Researcher: The target is FliS, a flagellar secretion chaperone from a Gammaproteobacteria bacterium: MSALALKAYRNTALDSRCEDSSKRDLVIMMYDAAIDAIRIAREHALRQERRAVNASTTRALSILSGLRETLDVEKGGSVAAHLNDFYQFLMRRLVRAGASSSTEDLAECQDLLGQVREAWAAIAPQTVGEVNRRMFVVHS

The starting design is an 80-residue minibinder: LSDLFLFTLSLLKATYDAIMQQIEIAATSGGETARQAREIVARGFKVFEKHVKKTAKTASPEGREILRELYNSLYREVNK

The two are predicted to dock like this:
């Protein structure tokens, strides 16, 4: 487990008894937080509130950086390599979208991240302990 | 091929590879492990199919050919 993954675990693991399930749930939560930050950036871009666009975009970039650092390249193989490329490209595109306050480019970033979140949810939930009610109820 | 297409293709390839890993687990494991892997393959393929169709709507003829080949490859693996 990387130092970042352990750190992220501490920040969100309040009452969880299932460490592996908690890591998967953390990734889903991080995707949702990044998607929400891009949504908020889009709303500010529609109102031409450039400083708020930059703030919301920076939040999304920080979350994506954390997602990238939690990748287990040793166990993930080609999946992790492709995800790393995905995060890297998305982060570059998001920097440009935020700098230009482009609602279309922000929406595109949001949609692409939504697609990976959807795939991750379908593929990753081998999930002893997925039923930890407190972790899921907190953010619904 | 556009940057967006290549970016989306990268995500589709990640999904493809993840599904193939689960196909292998299903083939080499028994019991609950194999059952769970098969369920993941089914769920993952539905999402993969959805995302291929979405990407194809805005892809060039060349991009659609690449997507068709990728889809057909995984379809064969899932249904063998």
């Amino acid at each position: 487990m990387s130092a970042l993954a352990l750190k992220a675990y501490r920040n969100t693991a309040l009452d969880s008894r299932c460490e592996d399930s908690s890591k998967r749930d953390l990734v889903i939560m991080m995707y949702d937080a990044a998607i929400d930050a891009i949504r908020i950036a889009r709303e500010h871009a529609l109102r031409q509130e450039r400083r708020a666009v930059n703030a919301s975009t920076t939040r999304a970039l920080s979350i994506l950086s954390g997602l990238r650092e939690t990748l287990d390249v040793e166990k993930g193989g080609s999946v992790a390599a492709h995800l790393n490329d995905f995060y890297q490209f998305l982060m570059r595109r998001l920097v440009r979208a935020g700098a230009s306050s482009s609602t279309e480019d922000l929406a595109e970033c949001q949609d692409l991240l939504g697609q990976v979140r959807e795939a991750w949810a379908a593929i990753a939930p081998q999930t002893v302990g997925e039923v930890n009610r407190r972790m899921f109820v907190v953010h619904s | 091929l556009s940057d967006l297409f290549l970016f989306t293709l990268s995500l589709l390839k990640a999904t493809y590879d993840a599904i193939m890993q689960q196909i292998e687990i299903a083939a080499t494991s028994g019991g609950e492990t194999a059952r769970q892997a098969r369920e993941i393959v089914a769920r993952g393929f539905k999402v993969f199919e959805k995302h291929v169709k979405k990407t194809a709507k805005t892809a060039s003829p060349e991009g659609r050919e690449i997507l068709r080949e990728l889809y057909n490859s995984l379809y064969r693996e899932v249904n063998k």

Where does it sit?

Modeller: On a mostly helical face of FliS. The binder's first helix lies against target His82, Phe86, Phe89 and Leu112, while its second follows target Asp111, Gln115, Glu118, Ala122 and Ile123. All structures and changes in binding here are predictions, not measurements.

Researcher: Each candidate mutates the best binder so far, the incumbent. What do Phe7Tyr, Leu11Val, Asp17Glu and Gln21Tyr do?

Modeller: Predicted binding is reduced. All lie in the first helix. Tyr7 keeps target Phe89 but loses Leu90 and Leu112, and the shorter Val11 no longer reaches target Gln115. Glu17 gives up the aspartate's hydrogen bonds to target Ser78 and His82, while Tyr21 finds no lasting partner.

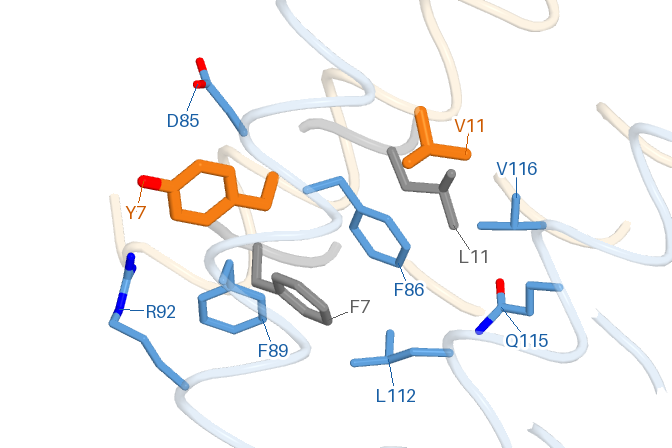
Phe7Tyr and Leu11Val near target Phe86, Phe89 and Val116, with old side chains gray, new ones orange and target residues blue. Throughout, dashed lines are the polar contacts of just the one model drawn; the text follows the consensus of the predictions, so the two can differ.

Researcher: What about Lys13Leu, Arg43Lys and His51Leu?

Modeller: Computed binding goes down sharply, and the binder cannot be placed reliably. In the incumbent, Lys13 rests on target His82, while in the second helix Arg43 hydrogen-bonds to the backbone of target Ala122 and His51 to target Glu118. Disturbing these together may be too much.

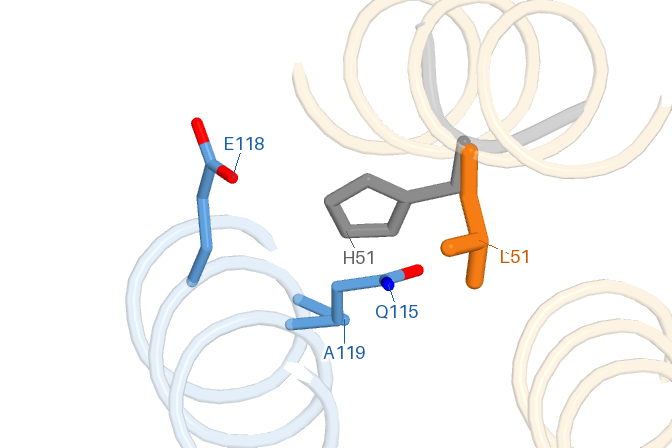
His51Leu laid onto the incumbent's pose, beside target Gln115, Glu118 and Ala119.

Researcher: And Ser10Tyr, Arg43Tyr and Gly44Phe?

Modeller: This candidate is predicted to bind far worse, with no trustworthy pose. Binder Ser10 skims target His82 and Phe86, and binder Gly44 skims target Ala122 and Ile123. Aromatic rings may not fit those gaps, and position 43 also loses its arginine.

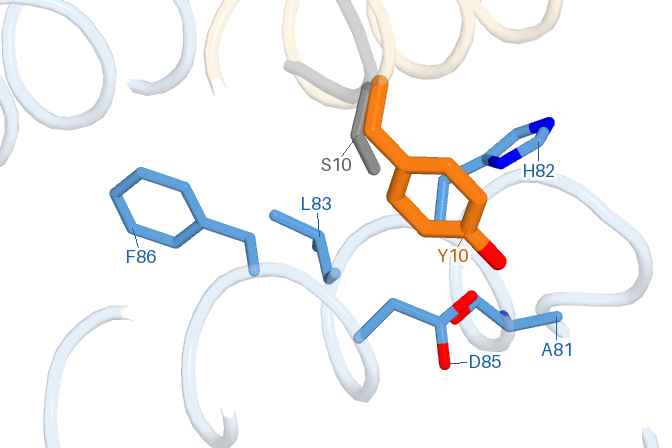
Ser10Tyr superimposed on the incumbent's pose, near target His82, Asp85 and Phe86.

Researcher: How do Thr8Lys, Gln22Tyr and Ile40Thr fare?

Modeller: Predicted affinity rises greatly, making this the incumbent. The pose shifts, and in the first helix Lys8 lies against target Leu112, which threonine only brushed. Tyr22 replaces a barely engaged glutamine, packing on target Ile123 and hydrogen-bonding to its backbone. Thr40, in the second helix, keeps its contact with that isoleucine. Tyrosine's ring and hydroxyl plausibly suit a hydrophobic side chain with accessible backbone, though the gain belongs to the set.

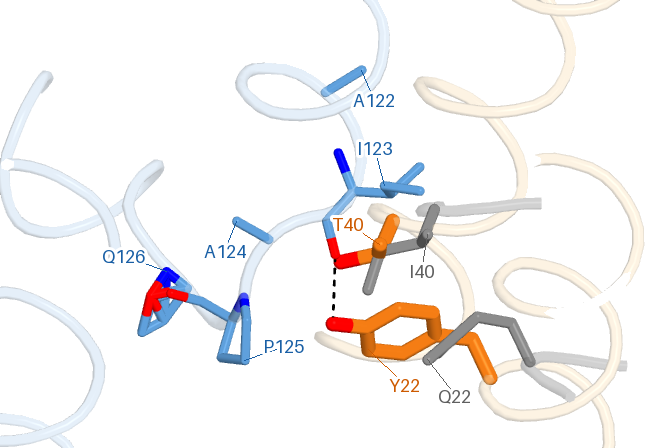
Gln22Tyr and Ile40Thr around target Ala122, Ile123 and Gln126.

Researcher: What happens with Ser10Thr, Lys13His, Ala14Gln and Glu39Ile?

Modeller: The candidate underperforms heavily in silico. Gln14 gains a hydrogen bond to target His82, but Thr10 loses serine's bond to that residue's backbone and His13 lets go of it too. The binder shifts, pulling its Phe7 off target Leu90 and Leu112. Position 39 stays outside the interface.

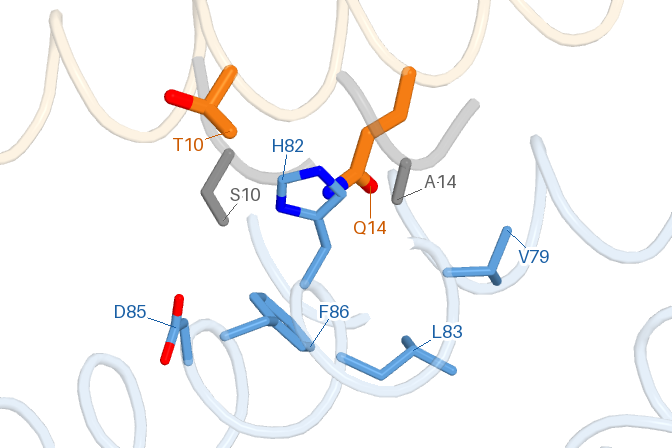
Ala14Gln and Ser10Thr near target Val79, His82 and Phe86.

Researcher: What of Lys13Met, Asp17Phe and Val47Ser?

Modeller: Predicted binding is much reduced, and the placement is uncertain. Phenylalanine cannot make Asp17's hydrogen bond to target Ser78. Serine offers less hydrophobic surface than Val47, which sits in the second helix against target Glu118, Ala119 and Ala122. Either loss could matter, as could changing Lys13.

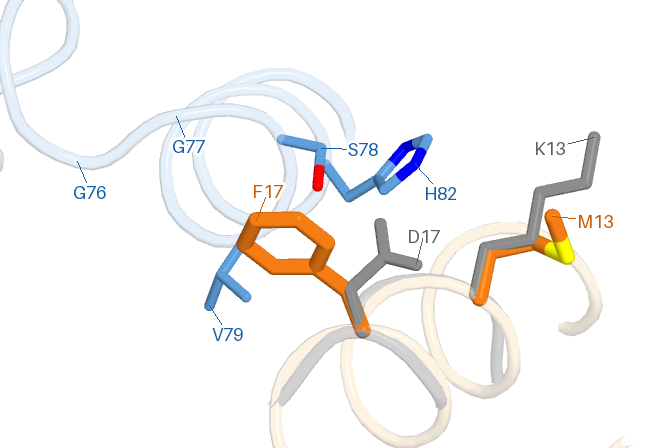
Asp17Phe and Lys13Met laid onto the incumbent's pose, by target Ser78, Val79 and His82.

Researcher: How about Tyr22Met, Thr40Met and His51Lys?

Modeller: Computed binding drops steeply, without a dependable pose. Both binder residues packing on target Ile123 change, and methionine lacks the hydroxyl for Tyr22's hydrogen bond. Lysine might in principle pair with target Glu118 as His51 did, but nothing shows that it does.

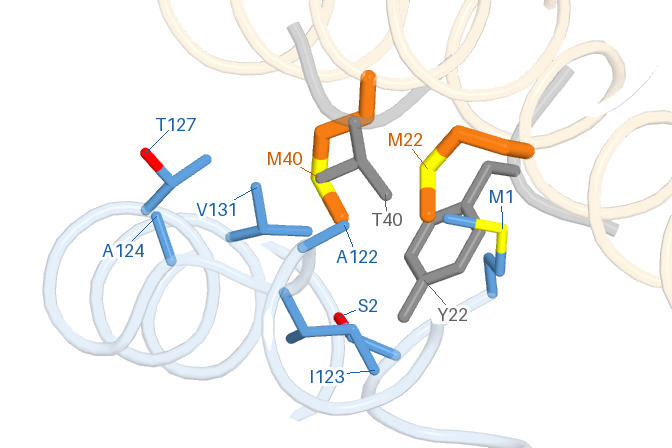
Tyr22Met and Thr40Met with target Ala122, Ile123 and Ala124.

Researcher: And Asp3Glu, Phe7Met, Ile19Glu and Lys54Asp?

Modeller: Predicted binding is improved, and these mutations carry forward. At the start of the first helix, the longer Glu3 forms salt bridges with target Arg92 and Arg93. Met7 keeps target Phe86 and Phe89, exchanging Leu90 and Leu112 for Asp85, and binder Ser10 hydrogen-bonds to target His82. Position 19 remains marginal. In the second helix, Asp54 loses lysine's salt bridge to target Asp111, so the gains apparently outweigh that loss.

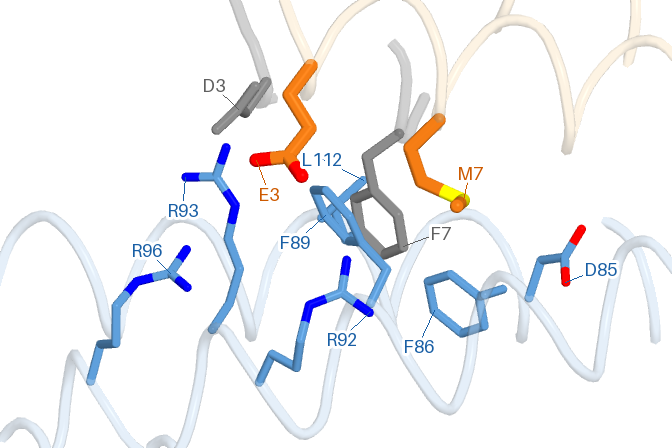
Phe7Met and Asp3Glu beside target Phe86, Phe89, Arg92 and Arg93.

Researcher: What comes of Leu4Gln, Met7Phe and Thr40Phe?

Modeller: Predicted affinity falls a long way, and no clear pose emerges. Binder Leu4 packs against target Phe89, Glu108 and Leu112, a largely greasy patch that probably suits glutamine less. Phe40 may crowd target Ile123. Phe7 was present in earlier incumbents, making it a weaker suspect.

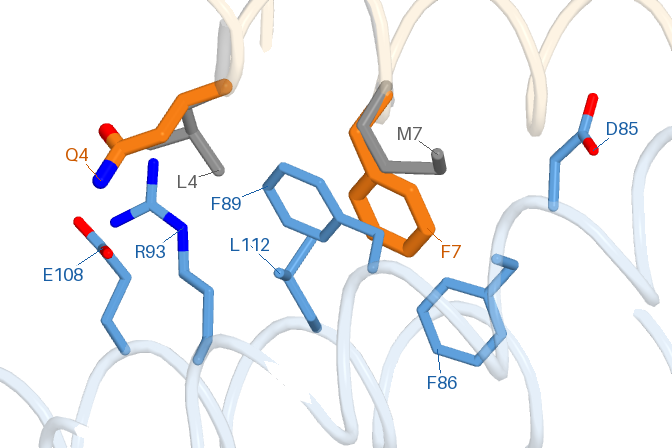
Met7Phe and Leu4Gln superimposed on the incumbent's pose, near target Phe89, Glu108 and Leu112.

Researcher: What about Ser10Thr, Lys13Glu, Ala18Lys and Gln21Glu?

Modeller: The candidate is predicted to bind much worse, its position unresolved. These first-helix changes replace Ser10, with its hydrogen bonds to target His82, reverse the charge at 13, and put a long lysine where alanine grazed target Val79 and Ile123. Gln21 had little contact to lose.

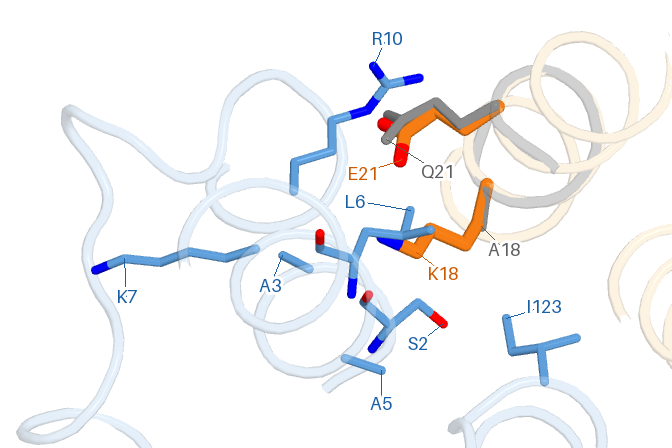
Ala18Lys and Gln21Glu laid onto the incumbent's pose, with target Leu6, Lys7, Arg10 and Ile123.

Researcher: How do Met7Tyr, Ile25Gln, Gly30Thr and Lys50His do?

Modeller: They underperform by a wide margin in silico, with no credible pose. Histidine, shorter and mostly neutral, is unlikely to keep second-helix Lys50's salt bridge to target Glu118. Tyr7 brings bulk beside target Phe86 and Phe89. Ile25 hardly engages the target and Gly30 has no stable contact, though replacing a loop glycine could strain the binder.

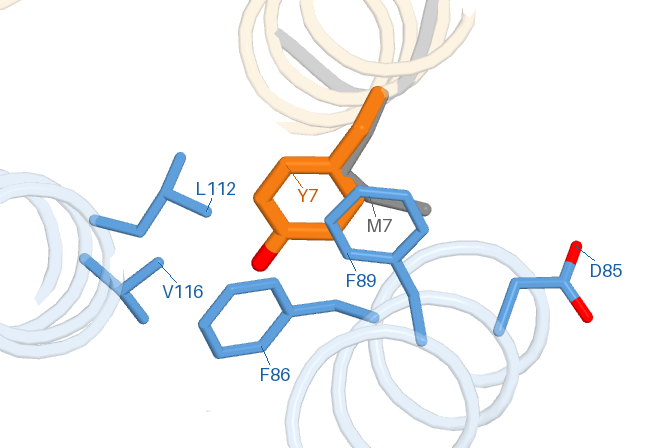
Met7Tyr superimposed on the incumbent's pose, by target Asp85, Phe86 and Phe89.

Researcher: And Lys13Leu, Thr40Met, Arg43Ile and His51Asn?

Modeller: Computed binding goes far down, leaving the pose in doubt. Isoleucine cannot supply Arg43's side-chain hydrogen bond to the backbone of target Ala122. Asn51 may fall short of target Gln115 and Glu118, and Met40 adds length beside target Ile123. Their effects cannot be separated from that of Leu13.

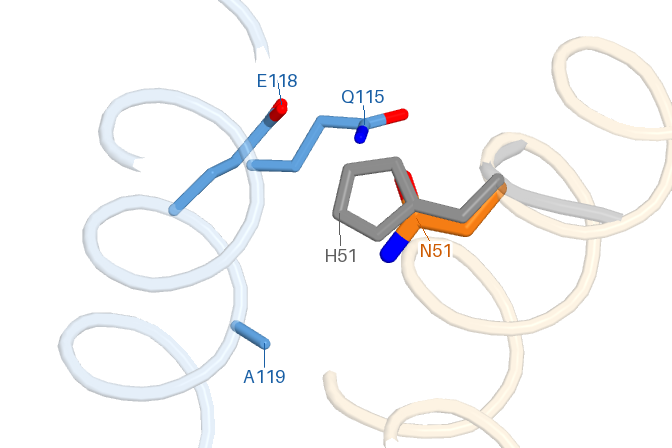
His51Asn laid onto the incumbent's pose, near target Gln115, Glu118 and Ala119.

Researcher: What do Leu4Lys, Ala14Phe, Glu19His and Thr28Val give?

Modeller: A large fall in predicted affinity. Phe14 spreads across target Val79, His82, Leu83, Ile123 and Phe136, but binder Ser10 loses its hydrogen bonds to target His82. Lys4 keeps target Glu108 and abandons Phe89 and Leu112. Positions 19 and 28 stay peripheral. The added packing seems not to repay the losses.

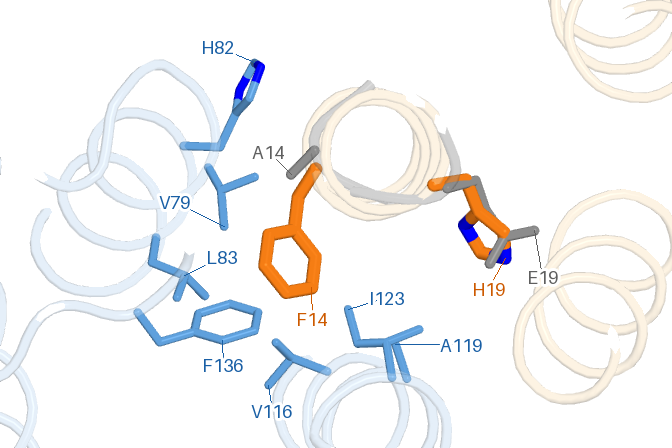
Ala14Phe and Glu19His with target Val79, His82, Leu83, Ile123 and Phe136.

Researcher: What about Met7Ala, Ser10Pro, Glu32Asp and Gln36Glu?

Modeller: Predicted binding is strongly reduced, and the docking is unreliable. Proline removes Ser10's hydrogen-bonding groups and may kink the first helix. Ala7 offers less surface to target Phe86 and Phe89. In the second helix, Glu36 alters a hydrogen-bond partner of target Thr127, while Glu32 had no regular partner.

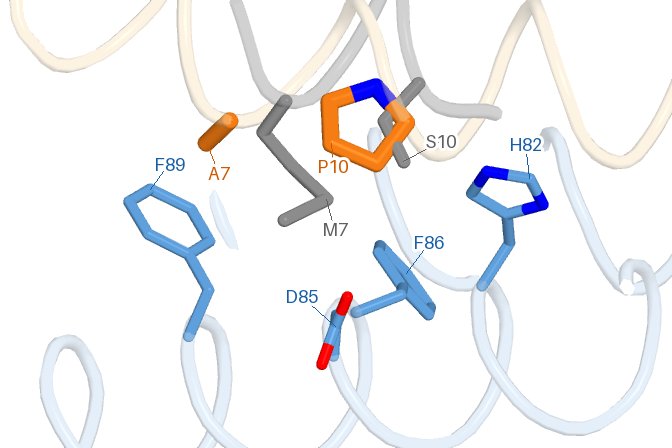
Met7Ala and Ser10Pro beside target His82, Asp85, Phe86 and Phe89.

Researcher: And Ala14Arg, Asp17Phe and Glu19Met?

Modeller: This candidate is predicted to bind worse. Arg14 reaches target Val79 as well as His82, but Phe17 loses the hydrogen bond to target Ser78 and gains nothing, and Met19 makes no lasting contact. The pose moves, taking binder Val47 off target Ala119.

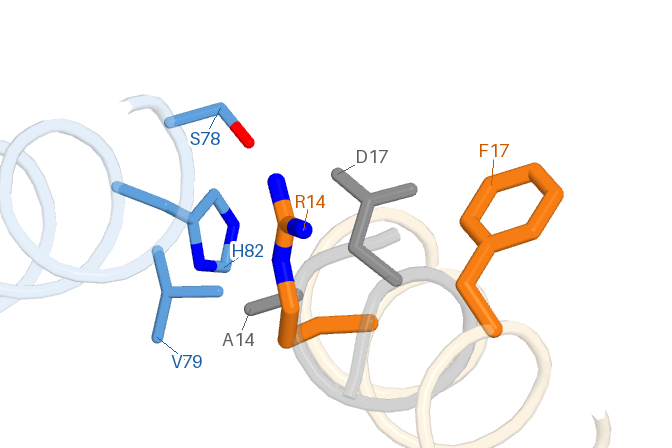
Ala14Arg and Asp17Phe near target Ser78, Val79 and His82.

Researcher: How do Met7Ala, Glu19Ile, Glu24Lys and Asp54Lys fare?

Modeller: They outperform the incumbent in silico and replace it. Lys54 restores the salt bridge to target Asp111, a plausible contributor. Ala7 touches only target Phe89, and as the pose shifts, binder Leu11 regains target Gln115. Positions 19 and 24 make little or no contact. Binder Glu3 loses target Arg93 and binder Ser10 its bonds to target His82, so those links look dispensable. Ala7 is evidently tolerated here, which casts suspicion on its earlier companions, especially proline.

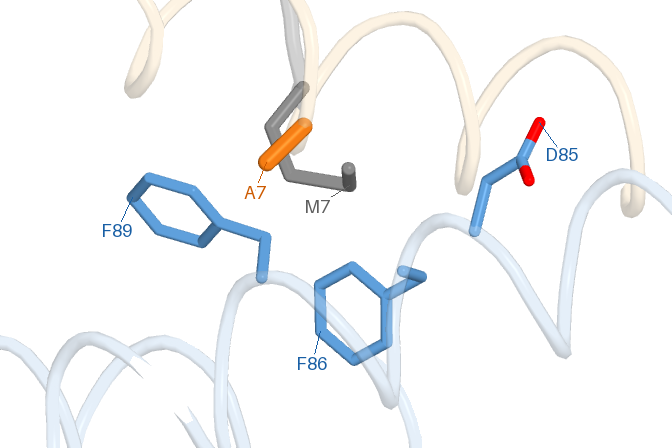
Met7Ala beside target Asp85, Phe86 and Phe89.

Researcher: What happens with Glu3Leu, Leu4Ile, Lys13Ser and Tyr22Met?

Modeller: Computed binding goes down a great deal. Met22 moves to target Val131 and Met135, losing tyrosine's packing and hydrogen bond at target Ile123. Leu3 only grazes target Phe89, while Ile4 and Ser13 keep their predecessors' partners. Losing tyrosine is the most visible change, though it is not isolated.

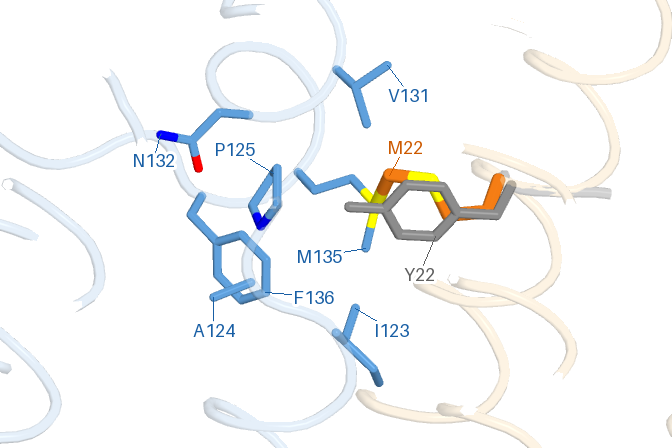
Tyr22Met among target Ile123, Val131 and Met135.

Researcher: And Gln21Glu, Thr40Ile, His51Leu and Lys54Arg?

Modeller: Predicted binding is essentially unchanged, so the incumbent stays. Glu21 picks up target Met135, Ile40 adds target Pro125, and Arg54 keeps the bridge to target Asp111 while touching Gln115. Leu51 still packs on target Gln115 but loses the hydrogen bond to Glu118. These changes may cancel, or each may matter little.

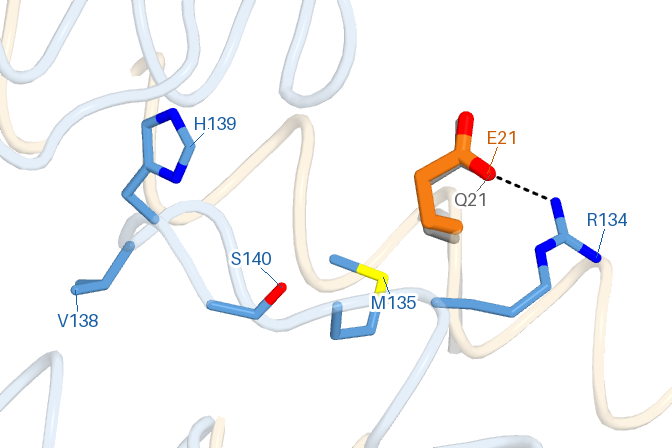
Gln21Glu near target Arg134, Met135 and Val138.

Researcher: Which design comes out best?

Modeller: The one carrying Asp3Glu, Phe7Ala, Thr8Lys, Gln22Tyr, Glu24Lys and Ile40Thr, with Ile19 and Lys54 back as they began. It is predicted to bind far better than the start, with a confidently modelled interface: LSELFLAKLSLLKATYDAIMQYIKIAATSGGETARQARETVARGFKVFEKHVKKTAKTASPEGREILRELYNSLYREVNK

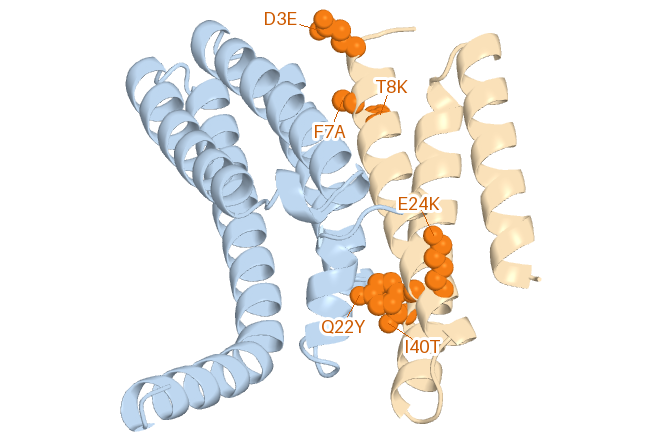
The final complex, with the target pale blue, the binder pale orange and side chains that differ from the start as orange spheres.

Researcher: So what does this target want from a binder?

Modeller: Along the first helix, the predictions favor hydrophobic packing: Leu4 against target Phe89 and Leu112, Leu11 against target Phe86 and Val116, and the aliphatic stem of Lys8 on target Leu112. Position 7 can be as small as alanine. Around target Ser78 and His82 they favor keeping Ser10, Lys13, Ala14 and Asp17, and at target Ile123 they favor Tyr22, which both packs and hydrogen-bonds.

On the second helix, they favor threonine or isoleucine at 40, Arg43 reaching the backbone of target Ala122, compact Val47 over target Ala119, and positive charges at 50 and 54 facing target Glu118 and Asp111. Position 51 packs on target Gln115, and its hydrogen bond appears optional.

They lean against polar residues at 4, larger ones at 10 and 14, methionine or phenylalanine at 40, and giving up Asp17, Tyr22 or Arg43. Because the mutations come in groups, each of these preferences is an inference.